The target is a DNA-binding protein from an unclassified Pseudomonas.

Target sequence: MEVMKGTVEAYDHKTGEGVIAMDRDDERVRVDLTSSTGIWLKQGQRVQFSRIHRPEGVFASNIKIIQ

Starting antibody Fv, numbered sequentially along each chain: VH: EVQLVQSGAEVKKPGESLKISCKGSGYTFDDYAFGWVRQMPGKGLEWMGIIYPEYDNIRYSPSFQGQVTISADKSISTAYLQWSSLKASDTAMYYCARRSPYYKVLHFWGQGTLVTVSS VL: DIVMTQSPDSLAVSLGERATINCKSSQSLEVGGLTLFVIAWYQQKPGQPPKLLIYWTSSRASGVPDRFSGSGSGTDFTLTISSLQAEDVAVYYCQQRLNIPKTFGQGTKVEIK

Modelled complex:
Amino acid sequence: MEVMKGTVEAYDHKTGEGVIAMDRDDERVRVDLTSSTGIWLKQGQRVQFSRIHRPEGVFASNIKIIQ
Amino acid sequence: EVQLVQSGAEVKKPGESLKISCKGSGYTFDDYAFGWVRQMPGKGLEWMGIIYPEYDNIRYSPSFQGQVTISADKSISTAYLQWSSLKASDTAMYYCARRSPYYKVLHFWGQGTLVTVSS
Amino acid sequence: DIVMTQSPDSLAVSLGERATINCKSSQSLEVGGLTLFVIAWYQQKPGQPPKLLIYWTSSRASGVPDRFSGSGSGTDFTLTISSLQAEDVAVYYCQQRLNIPKTFGQGTKVEIK
């Protein structure tokens, strides 16, 4: 399972929804409440994560703050 | 200190090939993406494309797809922009720029390479 | 492609006065209804490469004076120079980085009146 790195571009604390810009190719992955449970994200945070492909798009899983 | 040094000005004729370079120093080359930007005389900035040398991944603006080749040689920390057959309309200043990994913006810029294509 | 349209094309402002540059995107800069802050502003002085001023729509790059500010959301974005200085004479470009191609605006030339 490939671990990816990126930067949080947006995060809404009320909904737990957000967007991470991946380091490569500017591809974006989404964050939802399930994937952000137990983590308080904010714009500019550096994270590592794995990708999960869903019908709605690509989402992050196993998110860890790395700086 | 981060520096991007581009190859010198070129004067060419239509139909000739050309490869211009952008050498990076003061950082780990493979960690960053590089963009190429065209500026025709008296005109604005045009995004041409970007290369991610670590991933060997290249993305082009549709306007430049098939018109130029973007490449990199990681062993010498150098990105390239290349034409197989120049046109007079390729006369422009060409900038390389290193993209910030966190903010995804073109943060450090080379000095530019002026390419003049005339009969 | 997202078209970025700047206004005005040129602007003459007296020293110490406010200069305001507008940039409009052809579509909202959002993903899944979530607003993204994906505008950059660049300054280009004659004979020089562009210089980053603003990232994330409103954040100043390192070393950029606080008289420069960015704002906006949706389709309408603004670069403001609160008190124009002689060294601010340049062409200013907005850029969106939501989608490839990461298009620039056509530029706004700022001059001393």

All structures and binding effects described here, however plausible, are computed predictions and have not been measured.

If the starting design takes on heavy I58T, heavy P101I and light S59N, its engagement with the target is predicted to be enhanced. Heavy Pro101, in CDR-H3, only grazes target Thr7 and Asp23, whereas isoleucine packs against Asp23. Neither other position makes steady contact before or after. The new packing is a plausible cause, but the edits are not tested separately. All three are carried forward in the parent, the best design so far.

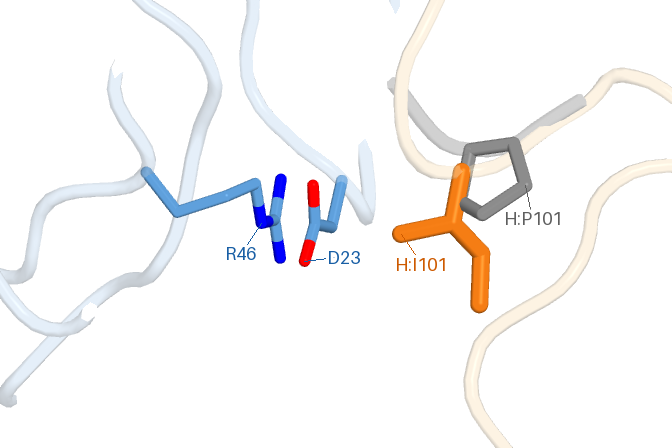
Heavy P101I near target Asp23 and Arg46, with the old side chain gray, the new one orange and target residues blue. In every panel, a dashed line is a polar contact in that particular model; a bond that most other predictions lack is treated as absent in the text.

The predicted effect of heavy K104L on binding is essentially null. In CDR-H3, lysine lies against target Ala21 and forms a salt bridge with Asp23, but also sits near the like-charged Arg46. Leucine keeps Ala21 and adds packing on Thr7 and Glu9. Better packing and relief from repulsion may offset the lost bridge. The parent stands.

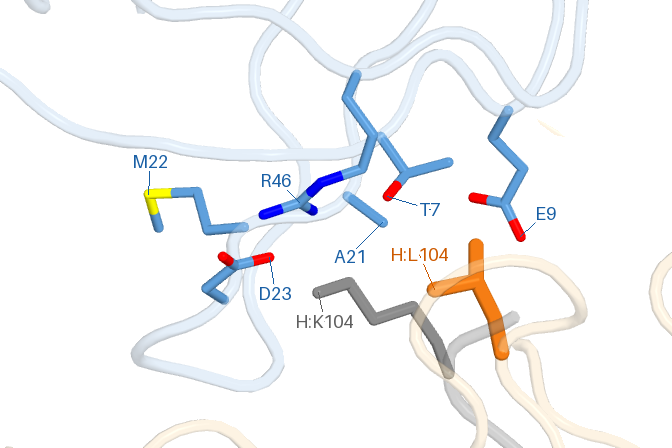
Heavy K104L near target Ala21, Asp23 and Arg46.

The modelled interaction with the target benefits from light L36V. Leucine at this CDR-L1 position rests on target Val19 and Arg28; the shorter valine rests on Ala10 instead, and light Trp56 gains contact with target Glu9. A smaller hydrophobic group perhaps lets the light chain settle better against this strand. The variant becomes the parent.

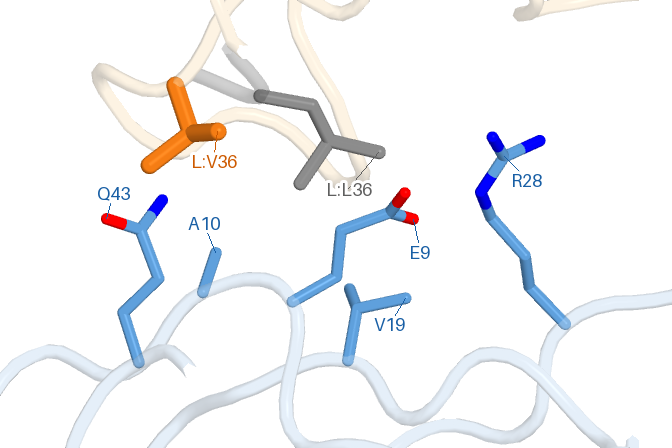
Light L36V near target Ala10, Val19 and Arg28.

The light L98K variant's predicted affinity is about maintained. Both residues hydrogen-bond to target Arg28 through their CDR-L3 backbone, which probably explains why so different a side chain is tolerated. The edit is not kept.

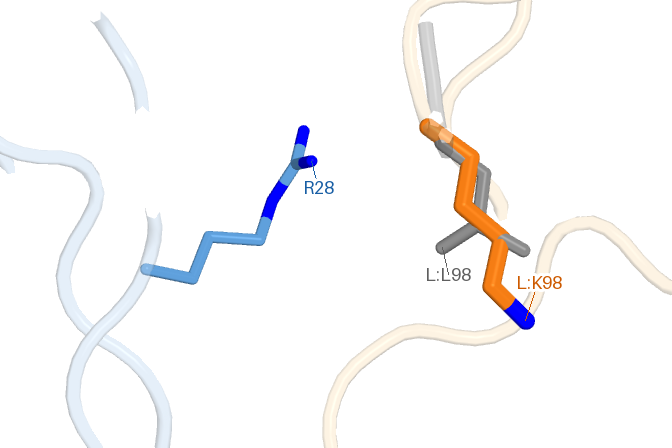
Light L98K near target Arg28.

With light V31D, engagement is expected to be severely impaired. Valine in CDR-L1 packs on target Val19, while aspartate scarcely reaches either Val19 or Arg28. Light Val36 also loses target Ala10, and light Trp56 loses Glu9. A carboxylate is costly to strip of water and likely a poor partner for this nonpolar spot, so the parent keeps valine.

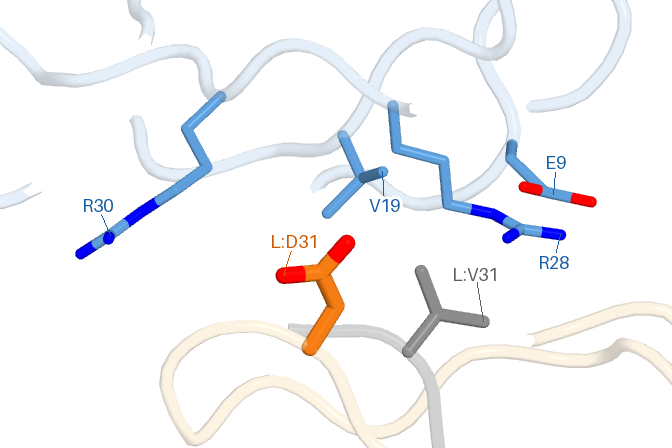
Light V31D near target Val19 and Arg28.

The computed effect of combining heavy Y52D, R99Q and K104A is strongly unfavorable. In CDR-H2, Tyr52 spans target Arg24, Asp25 and Asp26; aspartate keeps only Arg24, albeit with a salt bridge. In CDR-H3, Gln99 loses the arginine's hydrogen bond to the backbone of target Asp23, and Ala104 gives up the lysine's salt bridge and packing. The hold on this acidic loop appears to loosen at several points, though no single edit can be blamed. None is kept.

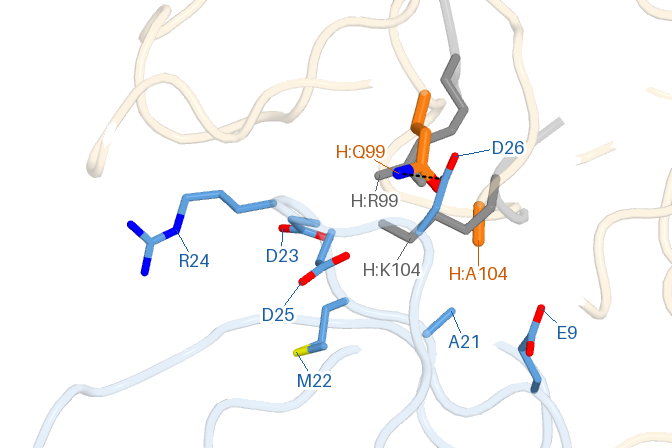
Heavy R99Q and K104A near target Ala21 and the loop from Asp23 to Asp26.

The predicted interaction suffers greatly in the variant carrying heavy Y55K, heavy R59Q and light L34E. Heavy position 55, in CDR-H2, trades packing on target Arg24 for a salt bridge with Asp25, while position 59 remains marginal. In CDR-L1, glutamate abandons the leucine's contacts with target Ala10 and Gly18. Heavy Lys104 also loses its bridge to target Asp23. Charging another hydrophobic contact is a plausible culprit, but it is not isolated. The parent is unchanged.

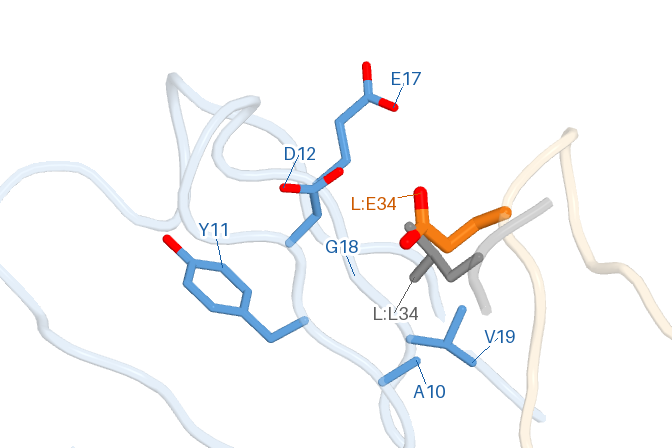
Light L34E near target Ala10, Gly18 and Val19.

The heavy Y55Q variant's computed affinity stays near the parent's. Glutamine packs on target Arg24 as tyrosine does, and heavy Asp31 gains a salt bridge to that arginine. The aromatic ring seems dispensable here, but the edit offers no advantage and is dropped.

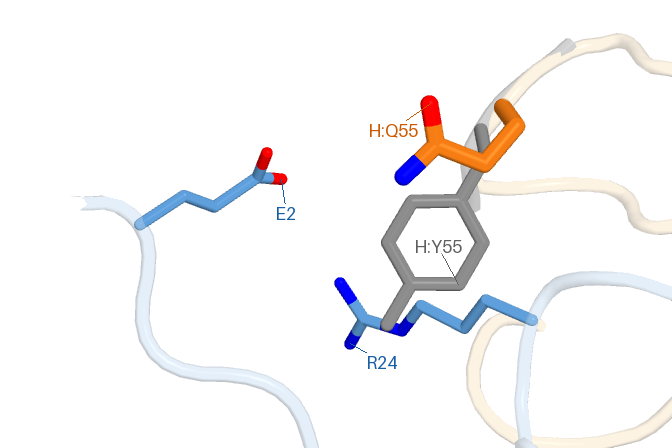
Heavy Y55Q near target Arg24.

If the parent takes on light L98Y, engagement will likely be impaired. The backbone bond to target Arg28 survives, but light Val36 shifts from target Ala10 to Val19, and light Trp56 loses Glu9. Since lysine is tolerated, the rigid bulk of the ring may be what disturbs the light chain's seating. Leucine stays.

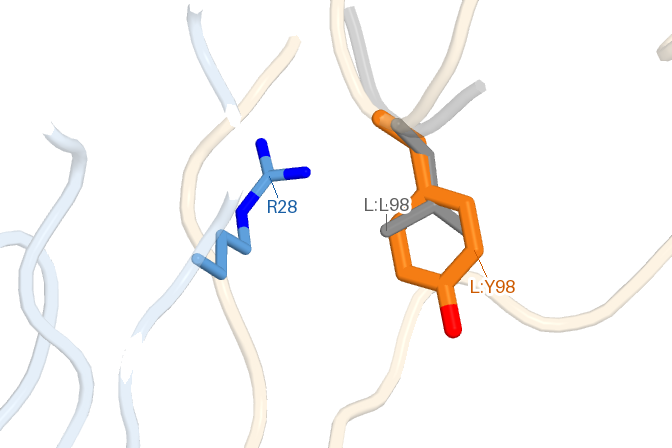
Light L98Y near target Arg28.

Together, light L34Y, R97N and I100V have a roughly null predicted effect. Tyr34 keeps target Ala10 and exchanges Gly18 for Val19. In CDR-L3, Asn97 retains the backbone bond to target Arg28, shedding both the arginine's salt bridge with Glu9 and its repulsion from Arg28, changes that may cancel. Position 100 has no steady contact either way. The edits are set aside.

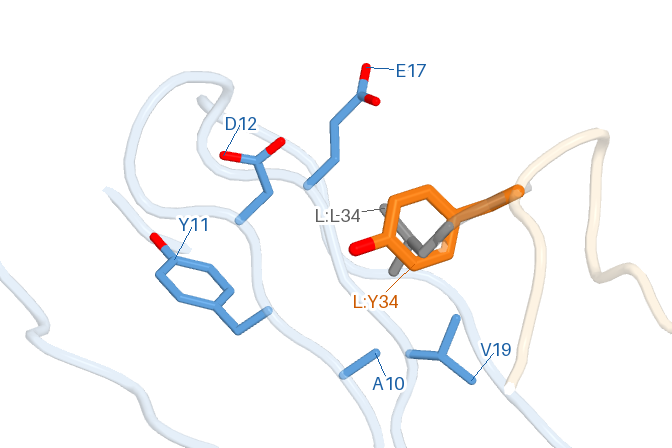
Light L34Y near target Ala10 and Val19, with the old binder laid onto the new pose.

The modelled interaction suffers with heavy Y52E. Glutamate still packs on target Arg24 and hydrogen-bonds to the backbone of Asp25, but it loses the tyrosine's packing on Asp25 and Asp26 and brings negative charge close to Asp25. Heavy Lys104 also loses its salt bridge. Repulsion from the acidic loop is a reasonable explanation, consistent with the earlier variant containing Y52D. Tyrosine is retained.

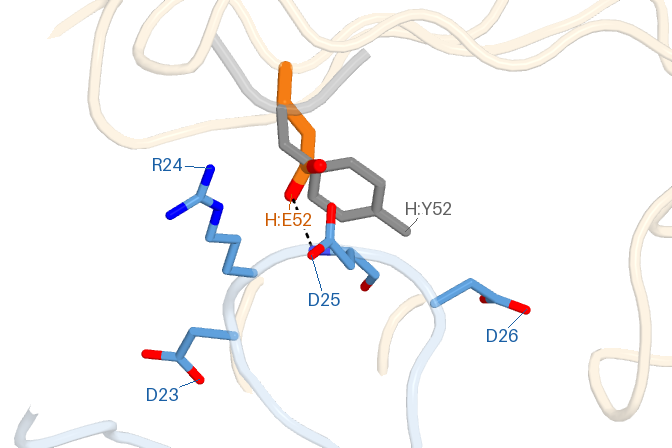
Heavy Y52E near target Arg24, Asp25 and Asp26.

The heavy N57W variant's predicted affinity decreases. Asparagine in CDR-H2 hydrogen-bonds to the backbone of target Arg24. Tryptophan instead bonds to Asp25 and packs on Asp25 and Asp26, while heavy Tyr52 loses Asp25. The large ring may crowd its neighbor, and its new contacts apparently fail to compensate. It is not carried forward.

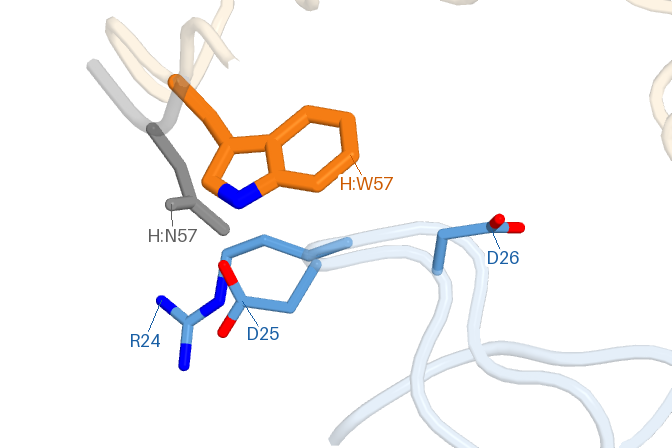
Heavy N57W near target Arg24, Asp25 and Asp26.

With heavy Y52R, R59N and K104F, engagement is expected to be preserved. Arg52 packs on target Arg24 and Asp25 and hydrogen-bonds to the backbone of Asp23 and Arg24. Phe104 replaces the lysine's salt bridge with packing along target Ala21, Met22 and Asp23, and position 59 stays peripheral. The loop seems to accept a positive residue more readily than a negative one, although the accompanying edits could mask a cost. The parent remains.

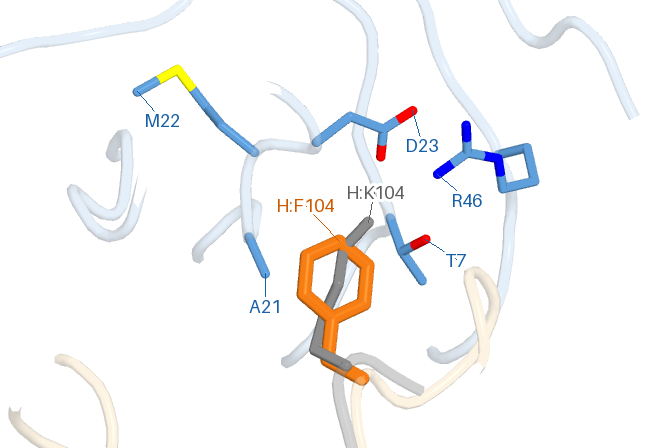
Heavy K104F near target Ala21, Met22 and Asp23.

The computed effect of light L34V, R97Y and L98V is unfavorable. Val34 leaves target Ala10 and lies along Glu17, Gly18 and Val19. Tyr97 keeps the backbone bond to Arg28 but loses the bridge to Glu9, and Val98 loses its own bond to Arg28. Heavy Arg99, Ile101 and Lys104 also lose polar contacts, suggesting a broader shift that cannot be assigned to one edit. The variant is discarded.

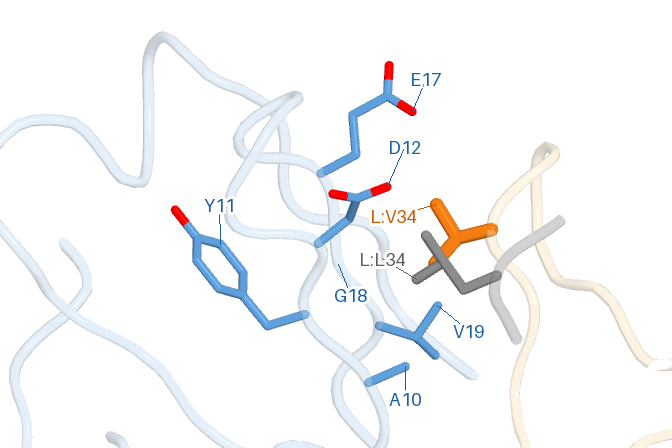
Light L34V near target Ala10, Glu17, Gly18 and Val19.

The predicted interaction is largely unaffected by light G32M. Glycine in CDR-L1 merely brushes target Val19, whereas methionine packs on Val19, Arg28 and Arg30. The contacts do not explain why this brings no gain, and the parent keeps glycine.

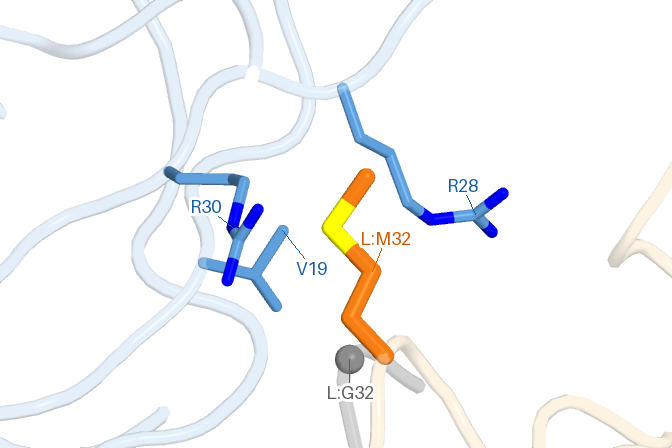
Light G32M near target Val19, Arg28 and Arg30.

The best design overall carries heavy I58T and P101I with light S59N and L36V. It is predicted to bind far better than the starting design, and its interface is modelled with confidence.

Final sequence: VH: EVQLVQSGAEVKKPGESLKISCKGSGYTFDDYAFGWVRQMPGKGLEWMGIIYPEYDNTRYSPSFQGQVTISADKSISTAYLQWSSLKASDTAMYYCARRSIYYKVLHFWGQGTLVTVSS VL: DIVMTQSPDSLAVSLGERATINCKSSQSLEVGGLTVFVIAWYQQKPGQPPKLLIYWTSNRASGVPDRFSGSGSGTDFTLTISSLQAEDVAVYYCQQRLNIPKTFGQGTKVEIK

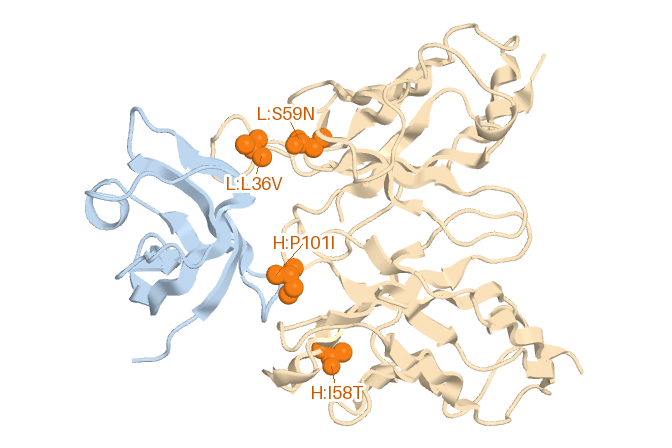
The final complex, with the target pale blue, the binder pale orange and side chains that differ from the start as orange spheres.

Against this target, the predictions favor hydrophobic cover over Ala10, Gly18 and Val19, supplied by light Val31, Leu34 and a compact Val36, with light Trp56 on target Glu9, Gln43 and Gly44. Light positions 97 and 98 hold target Arg28 through their backbone and allow some side-chain variation. Along the target loop from Asp23 to Asp26, the favored arrangement has heavy Tyr52 for packing and heavy Asn57 and Arg99 for hydrogen bonds to the backbone. Heavy Ile101 and Tyr102 engage target Thr7 and Arg46, while heavy position 104 accepts lysine or a sizeable hydrophobic residue over target Ala21. The predictions disfavor acidic residues at light 31 and heavy 52, and possibly light 34, as well as bulky rings at heavy 57 and light 98. Added packing or a new salt bridge does not by itself make a better predicted binder.